# Reading the interface between a minibinder and an EAL domain protein

The starting design was a 64-residue minibinder against an EAL domain-containing protein from Oscillatoriales. Every structure and every effect on binding described here came from a computer prediction of the interface, not from measurement.

Target sequence: MRFYHLDPFLHGTTAIGEWVLQTACTQNKAWQDALQPDLRVAVKFSVRQFQQFNLVQMVTNCLKKTGLSQKYLELEITETTAMQDVDYTTKILRDLQNMGVQIVLDDFGTGYCSLSYLTKFPLNILKIDKSFVSGLTTDPCERAIANAVAMLGRDLNLSVVAEGVETNDVRLRGQRSEKDGG

Starting binder: REEVRKSFREIKGEPREEFRELVRELIEDSDGDPEEIREIEEEADEASIEVKFLDSDESLFLPL

This is the structural model for those sequences.
Amino acid sequence: MRFYHLDPFLHGTTAIGEWVLQTACTQNKAWQDALQPDLRVAVKFSVRQFQQFNLVQMVTNCLKKTGLSQKYLELEITETTAMQDVDYTTKILRDLQNMGVQIVLDDFGTGYCSLSYLTKFPLNILKIDKSFVSGLTTDPCERAIANAVAMLGRDLNLSVVAEGVETNDVRLRGQRSEKDGG
Amino acid sequence: REEVRKSFREIKGEPREEFRELVRELIEDSDGDPEEIREIEEEADEASIEVKFLDSDESLFLPL
């Protein structure tokens, strides 16, 4: 059946990830050159994209081709994606963060990520799943958990964002770290 | 910033059309393999580009 490898995994799904990343960086660079706004562009990686062999090089090449400064690029992965292979995730995120890009863990609270892995992953932003937010007014237990996550983010120097209040509309992002740059 | 929003509205259709053409070509290259087509369609459905304004909490999504 499939005794050989086979048709490569590097076909259509790899091209999609490259196109999306290239397009996002190109457009943000064009806006910065023309208007000089402070914009960050965020690209979400699927499990397949995150697991691909050359992910770090692909990101590096894209930033070089577009000229976008790495600090204006955010890369997002879900909790489920991060937990597929914790050692691999830690290595890749460290390489990406050393490059200077912002790392976002998305949909936190929908998976099985232990707090110990949260301290191991090199992250910048933690997005709380909208299901936590929708229960804040009616469920004291969920409110307490959300508050605990926000406090943990503060202690780990993570920006914590509550998703679900800005779907296609502008709304409050979660707590940003309110540190003075001091 | 209003100029960025105006630019965002003006280009909104162009990336979508380019992306859909890419996906169409990838599906054609799969020669009708249903598993490969499903994987391409799943990746396309998950693709998104979010633009975040650093001077506010505002974000825009470029639909693909």

The binder's first helix lay along a largely hydrophobic surface, with Val4, Ser7, Phe8 and Ile11 around the target's Trp31, and Glu18, Phe19 and Leu22 against the target's Trp19. Its second helix presented Glu39, Glu42 and Glu43 to the target's Arg48. A binder strand paired with a target strand through backbone hydrogen bonds, from Glu50 to the target's Ala42 and from Lys52 to the target's Arg40.

Each variant was made from the working design, meaning the best one up to that point, and compared with it.

## 1. Position 43

Aspartate in place of Glu43 scored above the starting design. The glutamate had touched the target's Thr13, Ile16 and Arg48, with a hydrogen bond to Ser46 and a salt bridge to Arg48. Aspartate, one methylene shorter, kept both polar interactions and added a hydrogen bond to the target's Thr13. The shorter reach probably placed the carboxylate better among these partners. This became the working design.

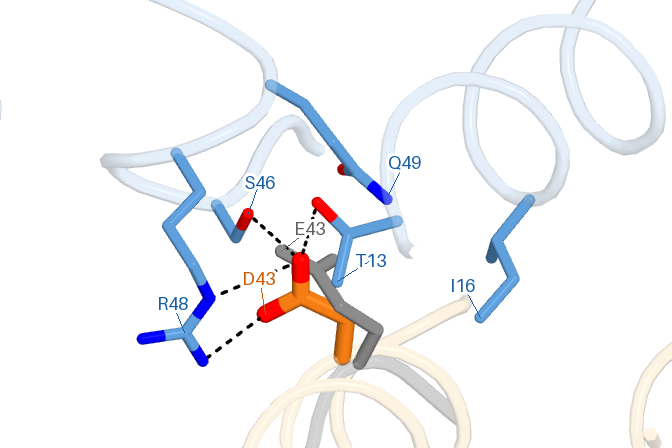
Aspartate (orange) in place of Glu43 (gray), with the target's Thr13, Ile16, Ser46, Arg48 and Gln49 in blue. Dashes in these pictures mark polar contacts in a single prediction; the text goes by what most predictions agree on, which may be fewer bonds.

## 2. Positions 48 and 49

With arginine in place of Ser48 and leucine in place of Ile49, the variant scored below the working design. Isoleucine had rested against the target's Val20, Thr23 and Ala24, whereas leucine lost Val20. Arginine only grazed the target, as serine had. Leucine may have fitted less well, since β-branched residues such as isoleucine suit strands, but either mutation could have been responsible.

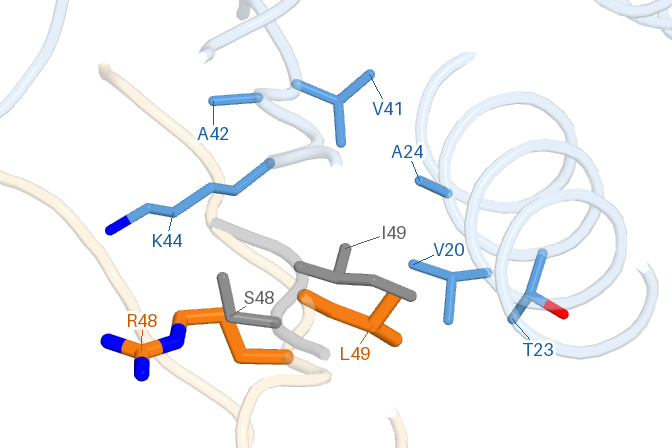
Arginine in place of Ser48 and leucine in place of Ile49, near the target's Val20, Thr23, Ala24 and Ala42.

## 3. Position 52

Histidine in place of Lys52 scored about level with the working design. The backbone hydrogen bond to the target's Arg40 survived, while the salt bridge to its Glu74 gave way to hydrogen bonds with Glu74 and Arg173. One set of polar contacts apparently substituted for another, and lysine stayed.

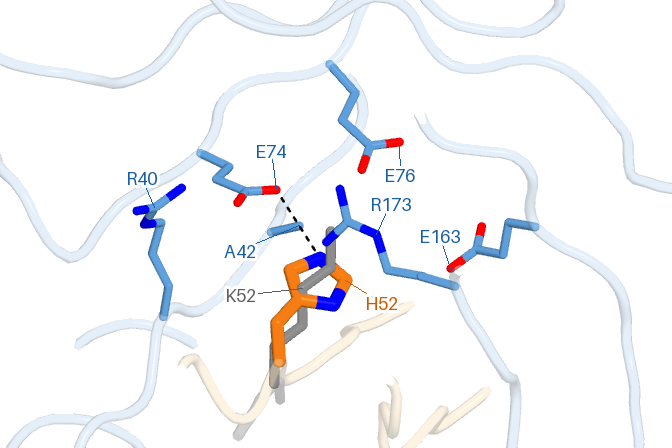
Histidine in place of Lys52, among the target's Arg40, Ala42, Glu74 and Arg173.

## 4. Positions 40, 43 and 46

Tyrosine in place of Ile40, glutamate in place of Asp43 and valine in place of Glu46 together scored below the working design. Tyrosine touched the target's Ile16 instead of Gly12, and valine settled against its Ser46. Glutamate lost the hydrogen bonds to the target's Thr13 and Ser46 and the salt bridge to Arg48. Given the first variant, position 43 was a likely contributor, though the other two mutations may have shared the cost.

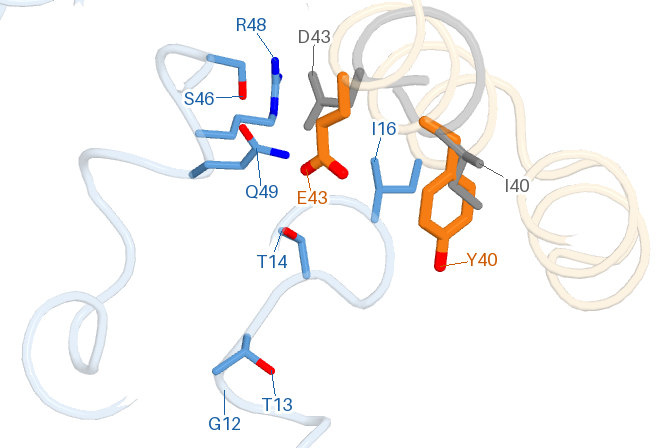
Tyrosine in place of Ile40 and glutamate in place of Asp43, beside the target's Gly12, Thr13, Ile16, Ser46 and Arg48.

## 5. Positions 3, 11 and 41

This variant had alanine in place of Glu3, phenylalanine in place of Ile11 and leucine in place of Glu41, and its score was essentially unchanged. Alanine still touched the target's Leu35, and phenylalanine met the same target residues as isoleucine, Gln27 and Trp31. Position 41 had no lasting contact in either form. The set was not carried forward.

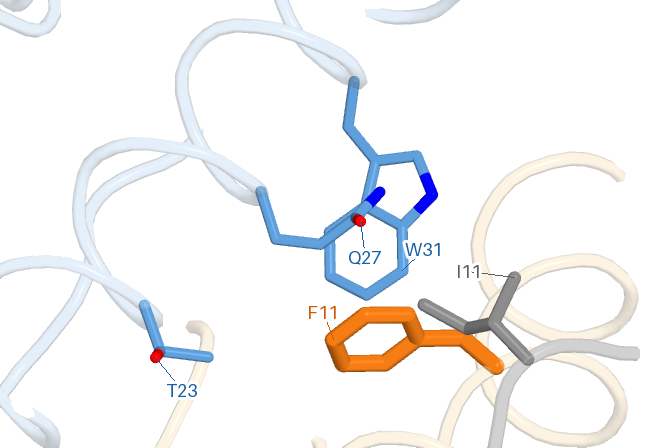
Phenylalanine in place of Ile11, next to the target's Thr23, Gln27 and Trp31.

## 6. Positions 48 and 49

Arginine in place of Ser48, combined with aspartate in place of Ile49, scored below the working design. The binder shifted, neither new residue held a contact, and its Val4 lost the target's Trp31 and Leu39. A carboxylate is a poor partner for the largely nonpolar patch that isoleucine had covered, which may explain the movement. However, arginine at 48 was also present in variant 2 and could have contributed to both results.

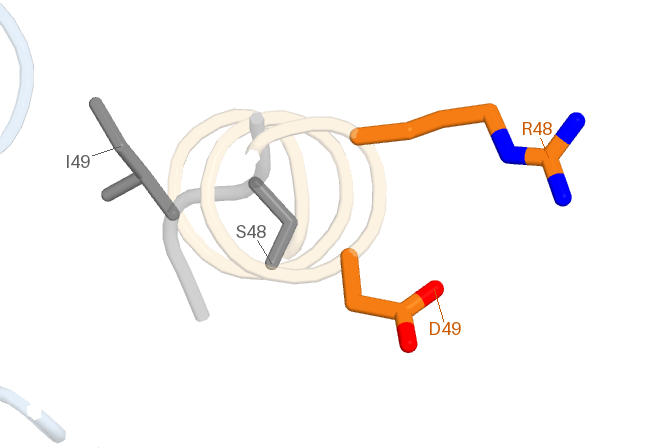
Arginine in place of Ser48 and aspartate in place of Ile49, with the old binder overlaid on the new pose and no target residue near enough to draw.

## 7. Position 26

Lysine in place of Leu26 made no appreciable difference to the score. It kept contact with the target's Gly12 and Ala15 but lost Ile16, which the binder's Leu22, Val23 and Ile40 now touched. Lysine's hydrocarbon stem and these neighbours may have made up for the missing leucine. The working design kept Leu26.

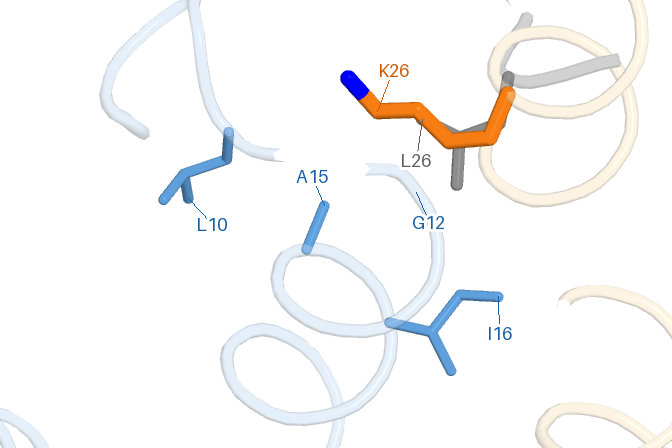
Lysine in place of Leu26, alongside the target's Leu10, Gly12, Ala15 and Ile16.

## 8. Positions 42 and 50

The variant with glutamine in place of Glu42 and methionine in place of Glu50 scored below the working design. The salt bridge from position 42 to the target's Arg48 became a hydrogen bond. Methionine preserved the backbone bond to the target's Ala42 and removed a negative charge from beside its Glu76, which might have been expected to help. The contacts did not establish which mutation was costly.

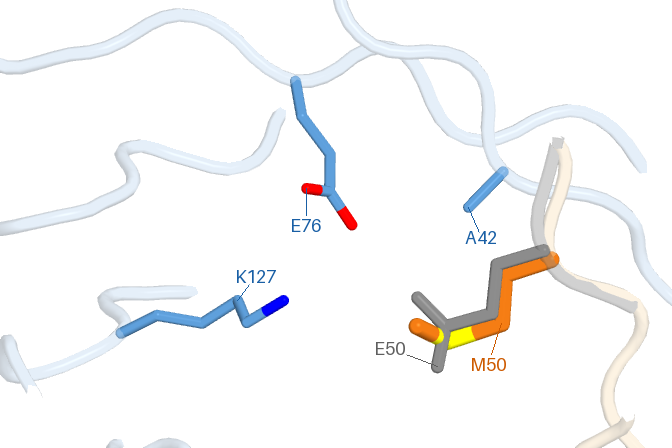
Methionine in place of Glu50, near the target's Ala42, Glu76 and Lys127.

## 9. Positions 22 and 42

Phenylalanine in place of Leu22 and aspartate in place of Glu42 left the score about where it was. The ring reached beyond the target's Trp19 to Leu6, Ala15 and Ile16, while aspartate only brushed its Arg48. Elsewhere, the binder's Leu26 and Ile49 each lost a contact. The broader reach brought no net gain in this pairing, and neither mutation was kept.

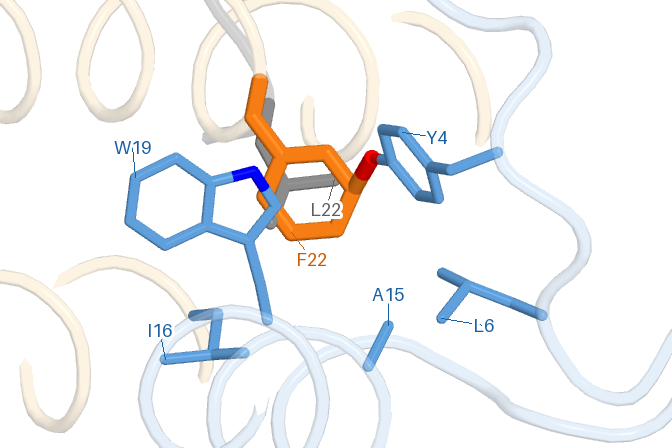
Phenylalanine in place of Leu22, with the target's Leu6, Ala15, Ile16 and Trp19.

## 10. Position 54

Isoleucine in place of Leu54 scored on a par with the working design. This loop residue still touched the target's Asp38 but no longer its Arg40, suggesting that the exact shape of the side chain mattered little. Leucine was retained.

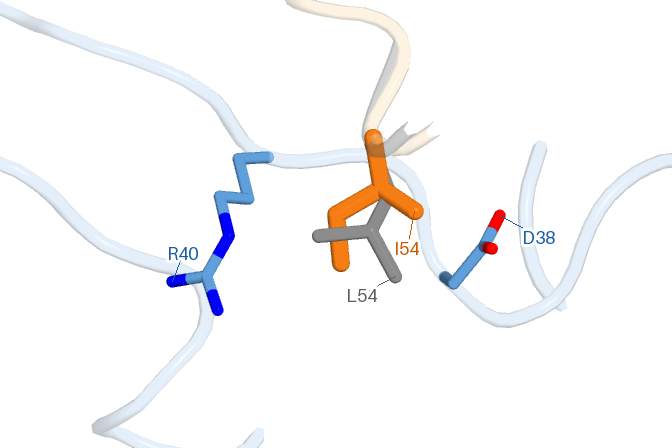
Isoleucine in place of Leu54, beside the target's Asp38 and Arg40.

## 11. Position 42

On its own, aspartate in place of Glu42 scored much like the working design and was not adopted. The shorter side chain kept its charge but gave up the salt bridge to the target's Arg48. That bridge therefore seemed dispensable, perhaps because the binder's Asp43 engaged the same arginine, and its loss alone was unlikely to explain variant 8.

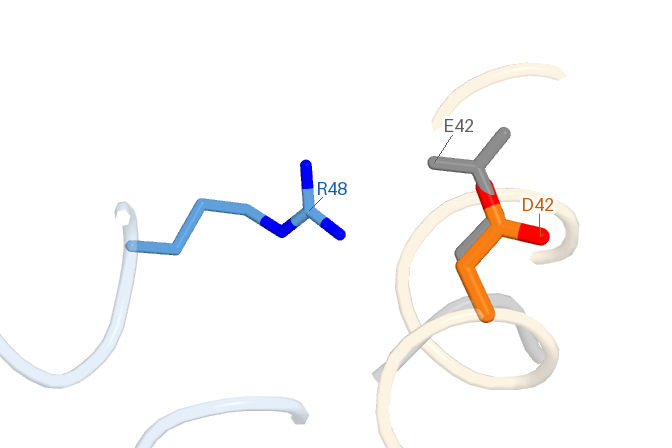
Aspartate in place of Glu42, facing the target's Arg48.

## 12. Positions 1 and 18

Serine in place of Arg1, together with arginine in place of Glu18, scored above the working design. Position 1 kept its hydrogen bond to the target's Gln36, a backbone interaction. Position 18 lost a salt bridge to the target's Arg2 and now only skimmed its Trp19. These contacts did not explain the improvement, and neither mutation was tested alone. Both entered the working design.

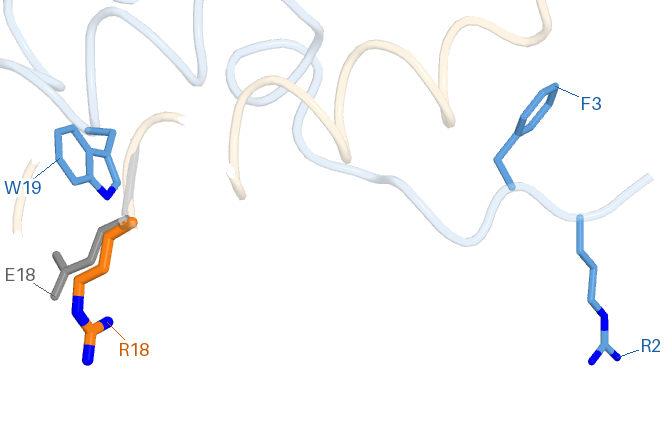
Arginine in place of Glu18, near the target's Arg2, Phe3 and Trp19.

## 13. Positions 5, 30 and 62

Lysine in place of Arg5, alanine in place of Ser30 and valine in place of Leu62 produced no real change in score. Positions 5 and 30 had no persistent target contact before or after, and valine lost leucine's faint touch on the target's Trp31. Such peripheral sites appeared to tolerate mild substitutions. The working design stayed as it was.

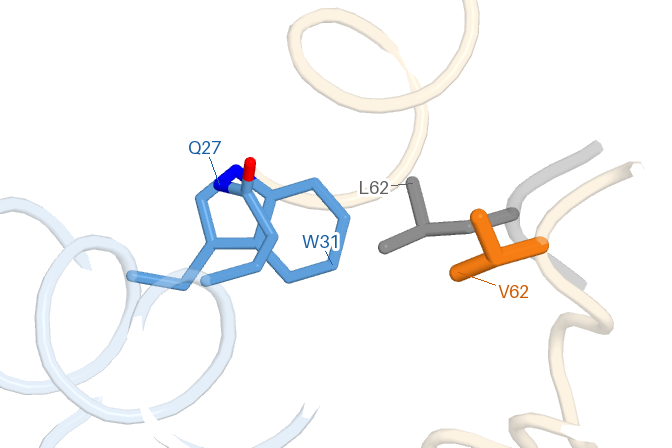
Valine in place of Leu62, with the target's Gln27 and Trp31.

## 14. Positions 50 and 52

With glycine in place of Glu50 and tyrosine in place of Lys52, the score roughly matched that of the working design. Both backbone bonds to the target strand persisted. Glycine removed the charge near the target's Glu76, while tyrosine traded the salt bridge with its Glu74 for a hydrogen bond to Glu163 and contacts with Ala42 and Arg173. The strand pairing evidently did not need these particular side chains. Neither mutation was carried forward.

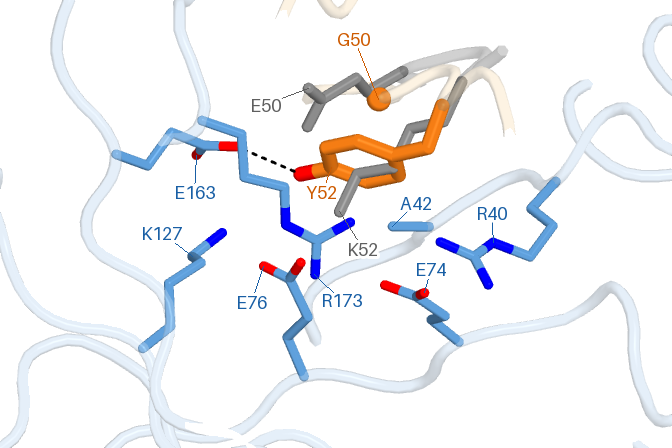
Glycine in place of Glu50 and tyrosine in place of Lys52, among the target's Arg40, Ala42, Glu74, Glu76, Glu163 and Arg173.

## 15. Positions 47 and 57

Glycine in place of Ala47 and serine in place of Asp57 scored far below the working design. Serine lost aspartate's salt bridge to the target's Arg171 and its contact with Arg173, and glycine lost a slight touch on the target's Val20. The binder moved, its Asp43 losing hydrogen bonds to the target's Ser46 and Gln49, and its Val51 leaving the target's Leu39. A lost charge pair, a more flexible loop before the strand, or both could have unsettled the pose.

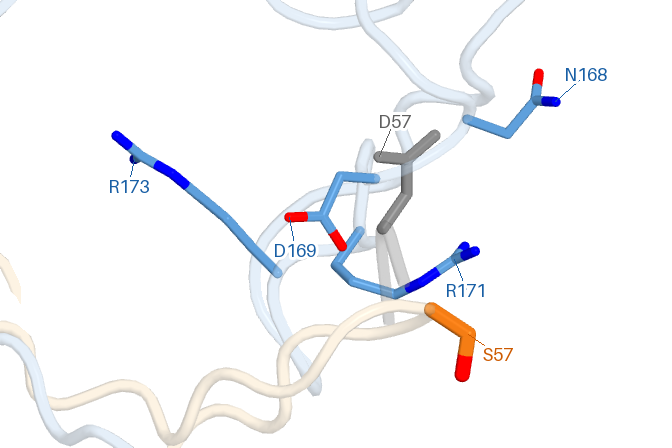
Serine in place of Asp57, near the target's Asn168, Asp169, Arg171 and Arg173.

## 16. Position 62

Glutamate in place of Leu62 scored below the working design. Leucine's light contact with the target's Trp31 disappeared, and the binder's Phe19 and Ile49 both lost the target's Val20. Valine had given up the same Trp31 contact without penalty in variant 13, so the charge was the likelier problem, possibly because it disturbed the binder's own hydrophobic packing.

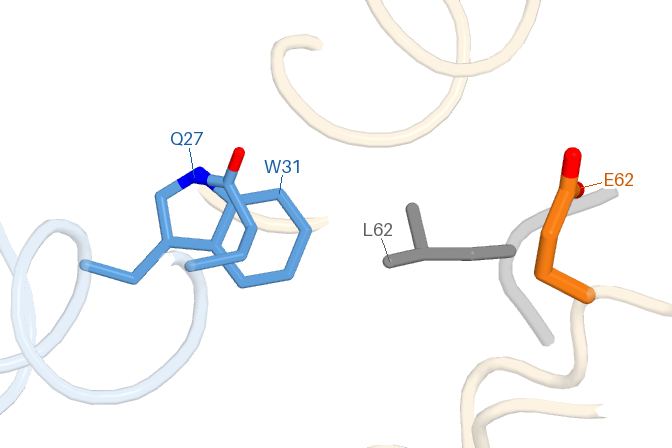
Glutamate in place of Leu62, with the target's Gln27 and Trp31.

## 17. Positions 3, 5 and 11

Alanine in place of Glu3, lysine in place of Arg5 and phenylalanine in place of Ile11 scored above the working design, and all three were kept. Alanine maintained contact with the target's Leu35, phenylalanine with its Gln27 and Trp31, and lysine remained without a stable partner. Elsewhere, the binder's Arg18 settled against the target's Trp19, and its Leu54 gained a backbone hydrogen bond to the target's Asp38. Each mutation had already appeared in a neutral variant (5 or 13), so the gain may have depended on the combination or the background.

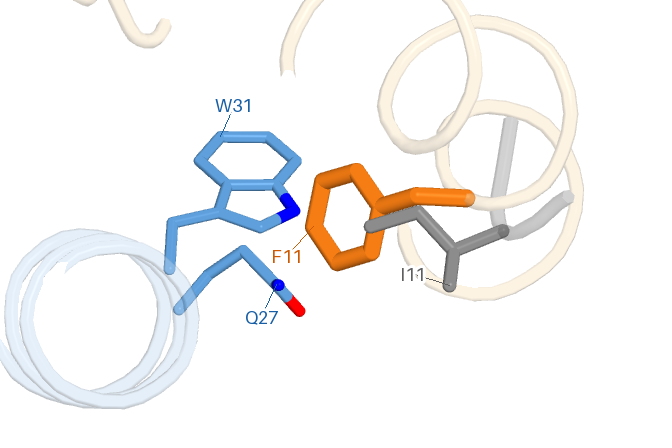
Phenylalanine in place of Ile11, beside the target's Gln27 and Trp31.

## The final design

Variant 17 was the best overall. It scored far above the starting design and had a confidently predicted interface, with Ser1, Ala3, Lys5, Phe11, Arg18 and Asp43 as its new residues.

Final binder: SEAVKKSFREFKGEPRERFRELVRELIEDSDGDPEEIREIEEDADEASIEVKFLDSDESLFLPL

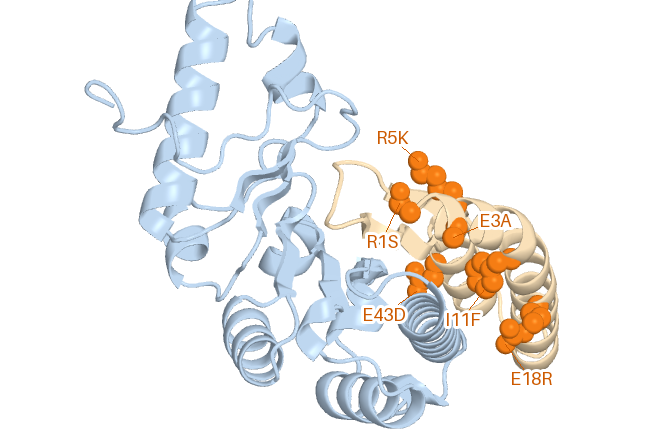
The final complex, with the target in pale blue, the binder in pale orange and the side chains that differ from the start as orange spheres.

## What the predictions favor

The modelled interface rested on hydrophobic coverage and strand pairing. The binder's Val4, Phe8, Phe11 and Val51 gathered around the target's Trp31, to which Ser7 hydrogen bonded, while its Phe19 and Leu22 covered the target's Trp19. Of these positions, only 11 and 22 were varied, and both accepted aliphatic or aromatic side chains. Binder positions 50, 52 and 54 bonded through their backbones to the target's Ala42, Arg40 and Asp38, and each tolerated some side-chain change.

The clearest preference was for a short acidic side chain at binder position 43, where aspartate met the target's Thr13, Ser46, Arg48 and Gln49. The predictions also favor keeping the binder's Ser48 with a hydrophobic Ile49, and Ala47 with an acidic Asp57, although each pair was only changed together. Ser1 with Arg18, and Ala3 with Lys5 and Phe11, were likewise favored only as sets.

The changes to avoid are a negative charge at binder position 62, arginine at 48 combined with replacement of Ile49, glutamine at 42 with methionine at 50, a return to glutamate at 43 and, above all, glycine at 47 with serine at 57.